# Shaping a minibinder against a LysR family regulator

A phenylalanine at the end of a helix offers its ring to any binder that approaches this site, with a band of hydrophobic side chains running alongside. The target is a LysR family transcriptional regulator from *Pectobacterium brasiliense*, possibly just one domain of it.

Target sequence: MDRFVAMQVFVDVVELGSLTAAANKLDISRAMATRYIASLEKAFGVRLLHRSSRSLGLTSAGSEILSYCRQILALNDDIGAVLESKSQEPNGLIRVASSISFGQSYLADALMR

Starting minibinder, 81 residues: HKSKKEEIEEKKKLIMDQFFAAQRAYKELEKARKAAGEEPDDSAFEDFLTGTVSGAADISLKLAKKVVKLAKKIGKAIANS

Structure prediction before any mutation:
Amino acid sequence: MDRFVAMQVFVDVVELGSLTAAANKLDISRAMATRYIASLEKAFGVRLLHRSSRSLGLTSAGSEILSYCRQILALNDDIGAVLESKSQEPNGLIRVASSISFGQSYLADALMR
Amino acid sequence: HKSKKEEIEEKKKLIMDQFFAAQRAYKELEKARKAAGEEPDDSAFEDFLTGTVSGAADISLKLAKKVVKLAKKIGKAIANS
Repeated sequence: MDRFVAMQVFVDVVELGSLTAAANKLDISRAMATRYIASLEKAFGVRLLHRSSRSLGLTSAGSEILSYCRQILALNDDIGAVLESKSQEPNGLIRVASSISFGQSYLADALMR
Repeated sequence: HKSKKEEIEEKKKLIMDQFFAAQRAYKELEKARKAAGEEPDDSAFEDFLTGTVSGAADISLKLAKKVVKLAKKIGKAIANS
């Protein structure tokens, strides 16, 4: 399973508060969304959501890594923009604000870009 | 035609693969630190992983360092959960 999509499902489930809402946003079935989350948990080797709860409950690990998951997803989006400009002069990469804001998203409130 | 869009998606996959590998490495390092009761100097380890990620995903050292720092945060959080 695509690990980028699995991480996106996890983040969207938490942000929307609903597995069904996240599945609808990503145009996948609820069953596929569940499988993506299970795949991500296997890749990390830890549970991220409580399995016995009918409501969404973050585990301690899920709660701690959520912001970092958002940061790596944003970095991947920035890489697309950086690579599309790669045919230009190299110094353009340094001046692309998206790379800076991604790598320090927890500091994004402090950055004025 | 296979062009920059496919190349970008392949690059994103390589970066995610390297991220998960680095995260596992930090998880194992944190587990070993806890078992031994010592805090290893991980600056050399971070530099090694940064070079590995930069080479394997063909990205700048600056970008690779960002990937490795995120992997460190996640790996340590998982090991301490």

That phenylalanine is the target's Phe44, and the binder meets it and its neighbors with helices 1 and 3. Every structure and outcome here is a computed prediction, not a laboratory measurement. Each candidate is made from the best design so far, called the parent, and compared with it. Replacements are always in the binder.

## The contact faces of helices 1 and 3

What does Lys12→Tyr + Ile74→Ser + Ile78→Met do? Computed binding goes down sharply, and no reliable pose emerges. In the parent, Lys12 lies against the target's Asn76, while both isoleucines of helix 3 touch its Phe44. A small polar serine plausibly covers that ring poorly, though the replacements cannot be judged separately.

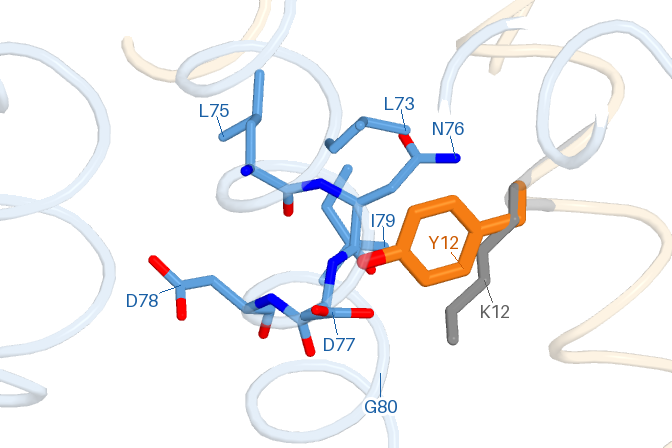
Lys12→Tyr laid onto the parent's pose near the target's Asn76 and Ile79, with the old side chain gray, the new one orange and target residues blue. Dashes in these pictures mark polar contacts in a single prediction; the text goes by what most predictions agree on, which may be fewer bonds.

How does Val67→Ala fare? It is predicted to bind much more weakly. Valine in helix 3 rests on the target's Ile72, whereas alanine meets Leu75 in a shifted pose. This spot seems to need more bulk than a methyl group supplies.

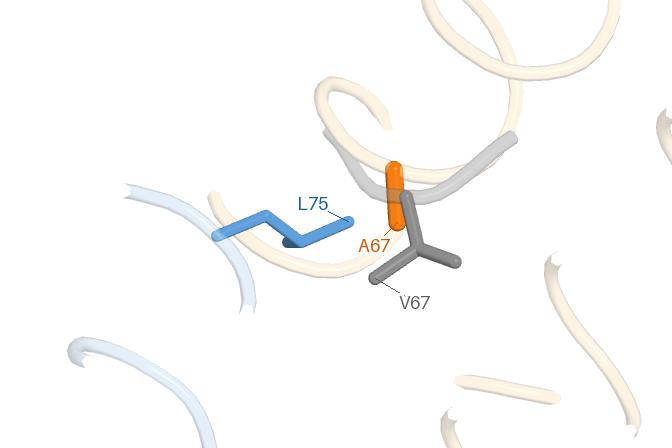
Val67→Ala beside the target's Leu75, with the old binder laid onto the new pose.

What about Leu63→Val + Lys66→Leu + Ile74→Phe, all in helix 3? This candidate comes out far behind in the prediction. Position 63 moves from the target's Leu75 to Ile79, Leu66 picks up Leu75, and Phe74 extends its reach to Met7 and Cys69. But the pose shifts, and the binder's Phe19 and Ile78 lose the target's Phe44 and Val46, respectively. New contacts need not mean a better fit.

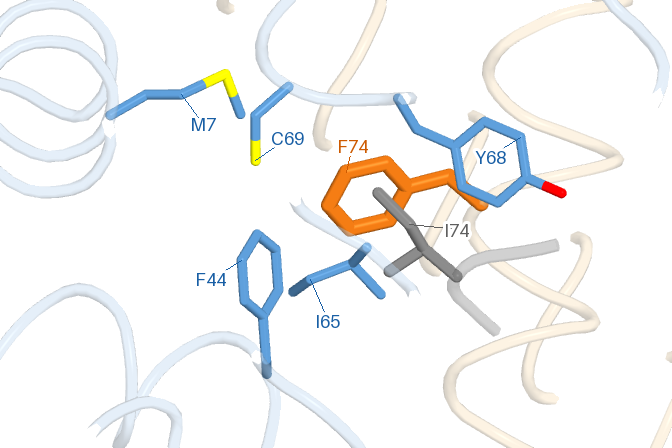
Ile74→Phe among the target's Met7, Phe44, Ile65, Tyr68 and Cys69.

Where does Lys12→Arg + Lys66→His + Val67→Pro land? It scores far below the parent, with no dependable placement. Proline lacks the backbone hydrogen a helix needs, so it may distort helix 3 where valine touched the target's Ile72. The other replacements could also contribute.

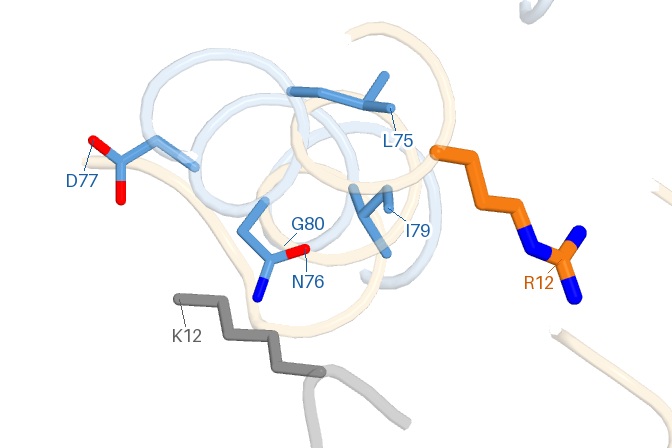
Lys12→Arg laid onto the parent's pose near the target's Asn76 and Asp77.

And Lys62→Pro? Computed binding stays about level. Neither residue holds a steady target contact, although the pose shifts and the binder's Lys12 loses its backbone hydrogen bond to the target's Asn76. Position 62 is near the start of helix 3, where proline is generally easier to accommodate.

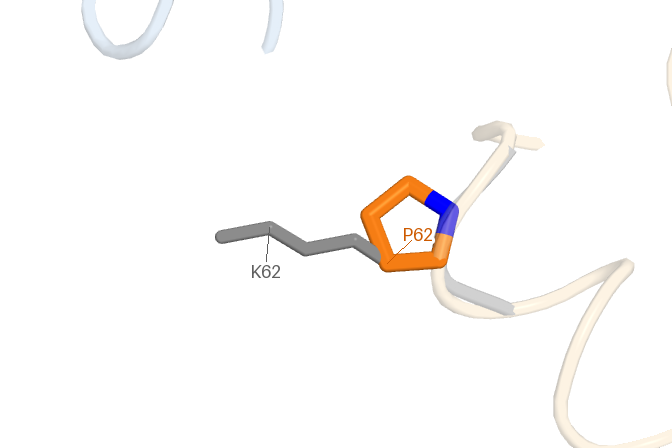
Lys62→Pro with the old binder laid onto the new pose and no target residue close enough to draw.

## The target's Phe44 and its neighboring helices

What follows from Phe19→Tyr + Phe20→Lys + Lys27→Glu in helix 1? Predicted binding falls steeply, and no convincing pose remains. The parent's Phe19 and Phe20 both touch the target's Met7 and Phe44, with Phe20 also reaching Arg3, Leu40 and Ala43. Lysine would bring positive charge into a mostly oily patch beside an arginine, a likely liability. Glutamate also cannot donate the hydrogen bond that the Lys27 side chain can offer the target's Phe44 backbone.

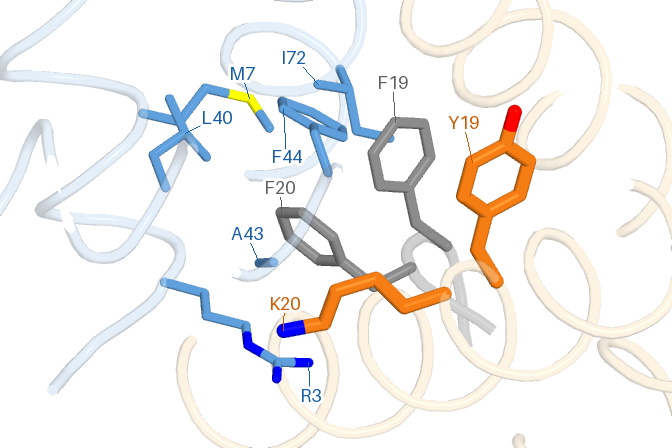
Phe19→Tyr + Phe20→Lys laid onto the parent's pose near the target's Arg3, Met7 and Phe44.

How does Lys11→Leu + Ile15→Ser + Lys73→Phe compare? It ends far behind in the prediction, without a trustworthy pose. In the parent, Lys11 and Ile15 cover the target's Ile79, and Lys73 lies on its Tyr68. Serine may leave Ile79 poorly covered, but its effect is not isolated.

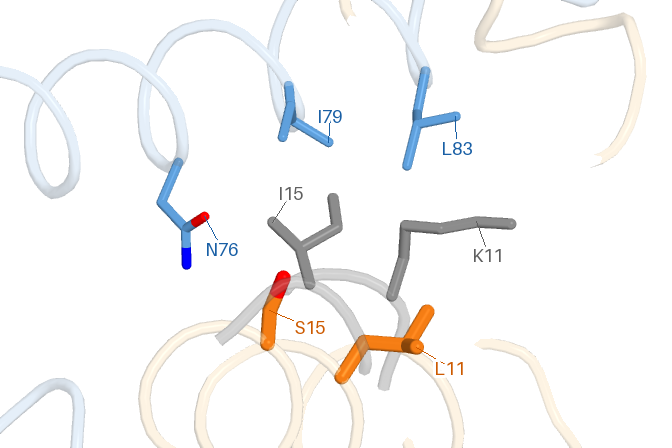
Lys11→Leu + Ile15→Ser laid onto the parent's pose by the target's Asn76, Ile79 and Leu83.

What happens with Gln23→Leu + Lys27→Ile + Leu70→Ala? The candidate is predicted to bind more weakly. Leu23 still touches the target's Phe44, but Ile27 gives up the hydrogen bond to that residue's backbone. Ala70 keeps the target's Ile72 while losing Tyr68 and Gln71, so thinner packing may be part of the cost.

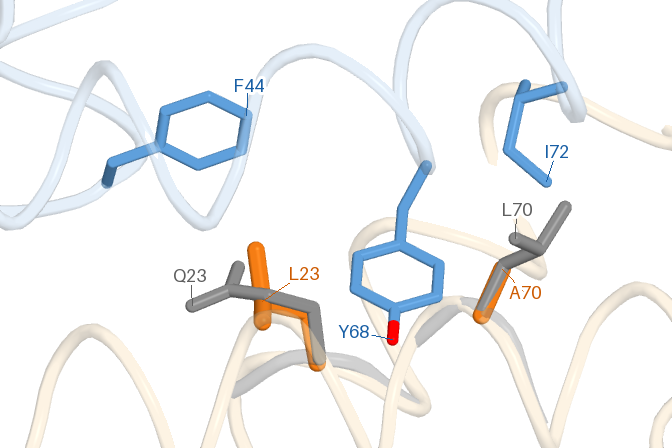
Leu70→Ala + Gln23→Leu near the target's Phe44, Tyr68 and Ile72, with the old binder laid onto the new pose.

What is the result of Lys12→Gly + Lys27→Tyr + Ile74→Thr? Computed binding drops heavily, and the placement becomes uncertain. Glycine can loosen helix 1, and threonine puts a hydroxyl where isoleucine met the target's Phe44, Ile65 and Tyr68. Either might matter, as might the change at 27.

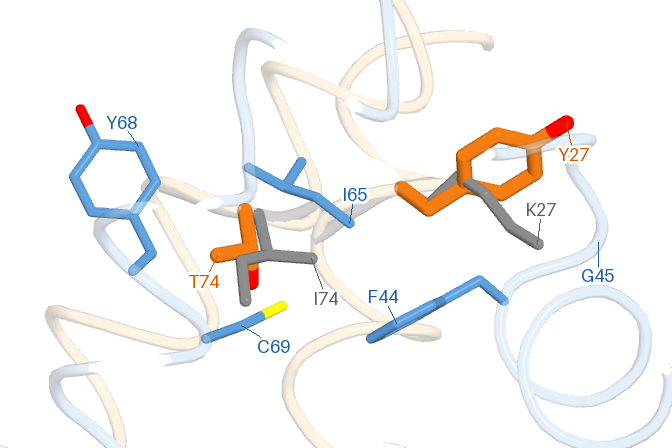
Ile74→Thr + Lys27→Tyr laid onto the parent's pose near the target's Phe44, Gly45 and Tyr68.

How does Gln23→Val do on its own? It is predicted to bind more tightly and becomes the parent. Both side chains touch the target's Phe44, and a compact hydrocarbon probably suits the ring better than a polar amide. The gain comes despite a shifted pose in which the binder's Phe19 leaves that ring and Met16 leaves the target's Met7.

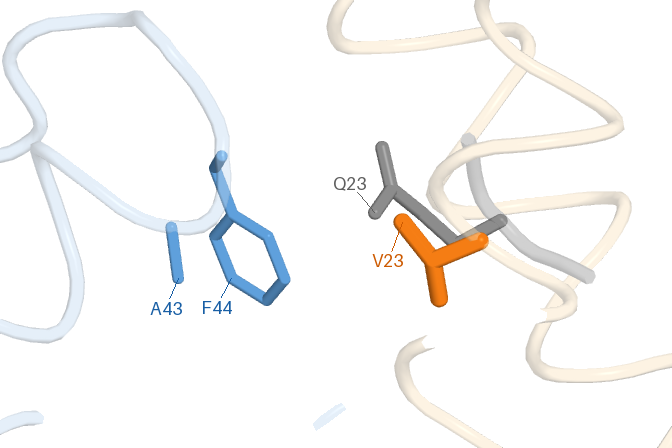
Gln23→Val beside the target's Ala43 and Phe44.

What of Lys11→Arg + Phe19→Met + Leu70→Ile? It scores far below the new parent. Positions 11 and 70 keep their partners, while Met19 retains the target's Ile72 but loses Met7. The pose shifts, and the binder's Val67 slips off the target's Ile72. These modest differences do not clearly explain so large a fall.

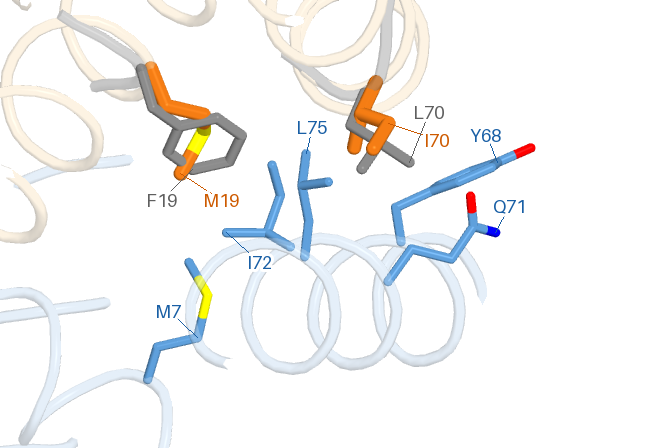
Leu70→Ile + Phe19→Met near the target's Met7, Tyr68 and Ile72.

## The loop before helix 3 and the flanks of the site

What does Ala25→Val + Phe48→Glu + Ser60→Pro bring? It comes out ahead in the prediction, and all three replacements are carried forward. None of the old residues had a steady target contact. In the shifted pose, Val25 in helix 1 meets the target's Gly103, Glu48 in helix 2 meets Phe102, and Pro60 rests on Val82. Proline may also stiffen its loop, but the credit belongs to the group.

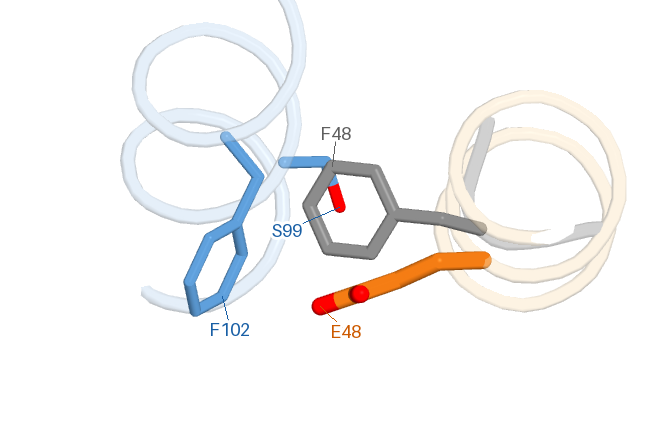
Phe48→Glu near the target's Ser99 and Phe102, with the old binder laid onto the new pose.

And Ile8→Pro + Ala32→Ser + Ile78→Phe? Computed binding goes down a long way. Pro8 keeps the target's Leu83 but loses Glu84, and Ser32 has no steady partner. Phe78 trades the target's Phe44 for Ile65 and Tyr68, while the binder's Phe20 also loses Phe44. The larger side chain may unsettle packing around that ring, and proline may strain helix 1.

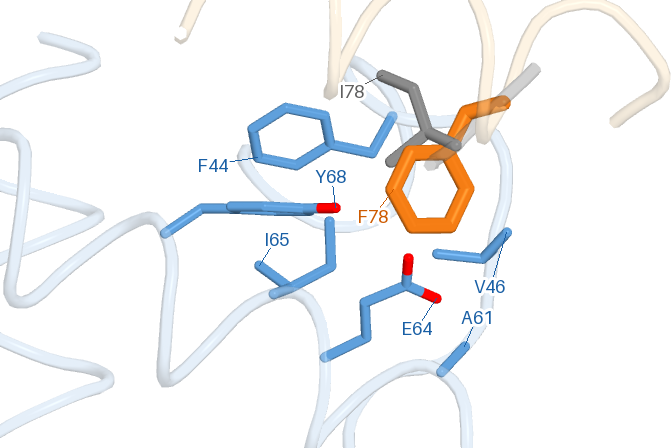
Ile78→Phe among the target's Phe44, Val46, Ile65 and Tyr68.

Where does Lys12→Leu + Leu14→Phe + Phe19→Ile stand? It scores above the parent and takes its place. Lys12 had only been grazing the target, whereas leucine settles against Ile79 and Gly80, a surface that plausibly suits a nonpolar side chain. Phe14 makes no steady contact, and Ile19 keeps the target's Ile72 while releasing Met7. The binder's Asp17 also gains a salt bridge to the target's Arg3, so no single cause can be assigned.

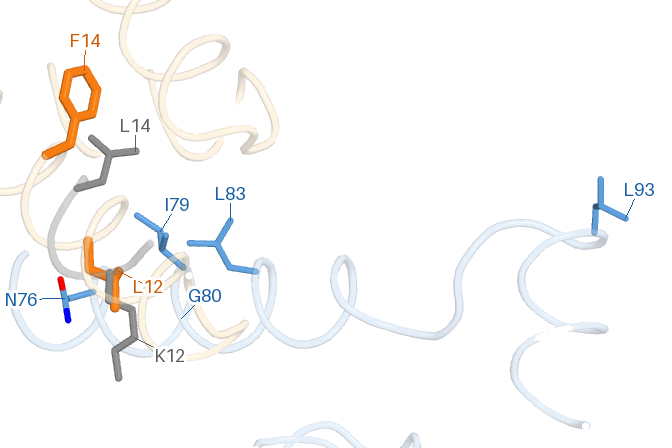
Lys12→Leu + Leu14→Phe near the target's Ile79, Gly80 and Leu83.

## The rim and the target's Tyr68

What does Lys27→Trp change? Predicted binding is essentially unchanged, and lysine stays. Tryptophan loses the hydrogen bond to the target's Phe44 backbone and finds no steady partner, which suggests that this bond is dispensable here.

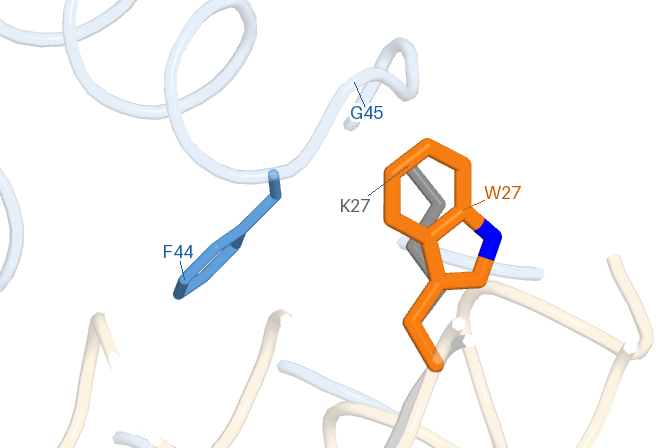
Lys27→Trp beside the target's Phe44 and Gly45.

How about Leu70→Val? It draws level in the prediction, so leucine is kept. Valine touches the same target residues, Tyr68, Gln71 and Ile72, and is apparently large enough for the job.

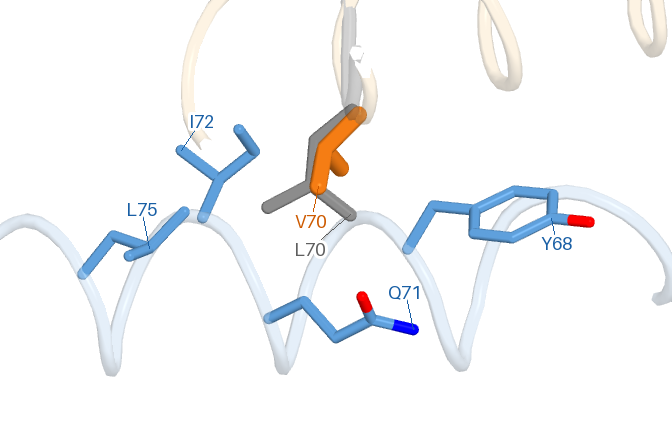
Leu70→Val by the target's Tyr68, Gln71 and Ile72, with the old binder laid onto the new pose.

What comes of Asp17→Asn + Pro60→Ala + Lys66→Leu? The candidate is predicted to bind far more weakly, and no credible pose is found. Asparagine lacks the charge that paired with the target's Arg3, alanine removes the proline ring from its Val82, and leucine replaces a lysine lying on its Leu75. Their shares of the loss are unknown.

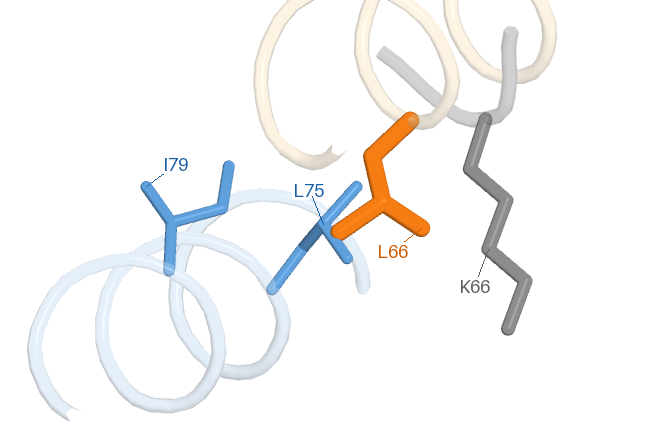
Lys66→Leu laid onto the parent's pose near the target's Leu75 and Ile79.

How does Lys4→Arg + Phe20→Leu + Lys66→Phe turn out? It scores well below the parent, a large loss. Arg4 still hydrogen-bonds to the target's backbone around Glu84, and Phe66 keeps Leu75. Leu20, however, loses the target's Met7, Leu40 and Ala43, suggesting that it underfills the patch. The binder's Arg24 also comes close to the target's Arg3, where like charges may repel.

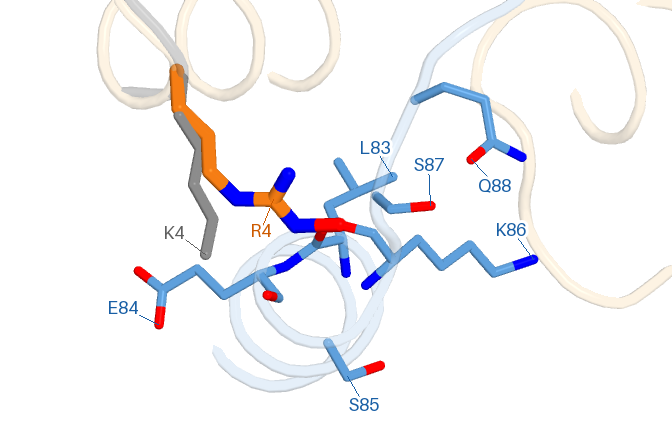
Lys4→Arg near the target's Leu83, Glu84, Lys86 and Ser87, with the old binder laid onto the new pose.

What about Arg24→Lys + Ala77→Ser + Ile78→Tyr? Computed binding goes down steeply. Position 24 stays without a steady partner, and Ser77 gains a hydrogen bond to the target's Tyr68. Tyr78, like Phe78 earlier, leaves the target's Phe44 for Ile65 and Tyr68. The pose shifts and the binder's Val23 and Lys27 lose Phe44 too, again hinting that an aromatic ring at 78 fits badly.

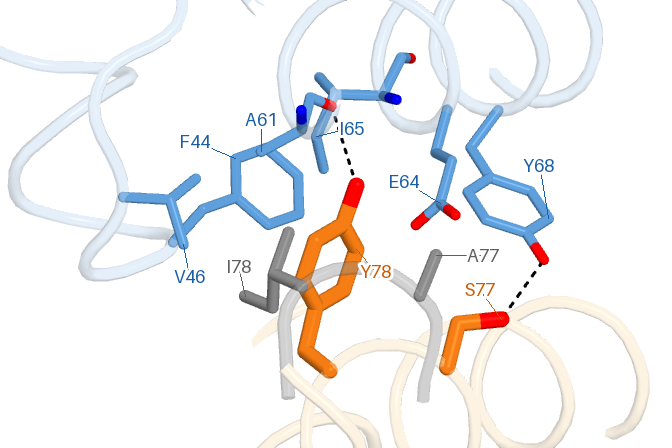
Ile78→Tyr + Ala77→Ser near the target's Phe44, Val46, Ile65 and Tyr68.

## The whole interface

The best design carries Lys12→Leu + Leu14→Phe + Phe19→Ile + Gln23→Val + Ala25→Val + Phe48→Glu + Ser60→Pro. It is predicted to bind far more tightly than the start, with a confidently modelled interface.

Final sequence: HKSKKEEIEEKLKFIMDQIFAAVRVYKELEKARKAAGEEPDDSAFEDELTGTVSGAADIPLKLAKKVVKLAKKIGKAIANS

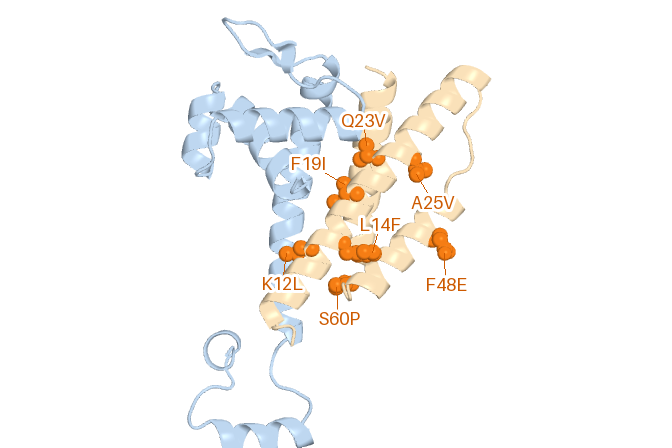
The final complex, with the target pale blue, the binder pale orange and side chains that differ from the start as orange spheres.

The predictions favor a snug nonpolar collar around the target's Phe44: a broad phenylalanine at binder position 20, valine at 23, and isoleucines at 74 and 78. Of these, only valine's benefit is shown in isolation.

Along the target's Ile72, Leu75, Ile79, Val82 and Leu83, they favor hydrophobic side chains at binder positions 8, 12, 15, 16, 19, 59, 63 and 67, with proline at 60. Leucine or valine serves at 70. At the rim, the favored design pairs its Asp17 with the target's Arg3 and its Asp58 with the target's Lys86, while binder positions 27 and 62 appear more forgiving.

The clearest thing to avoid is alanine at binder position 67. Evidence from combined replacements also argues against polar residues at 15, 20 and 74, a smaller side chain at 20, aromatic rings at 74 and 78, and proline at 8 or 67.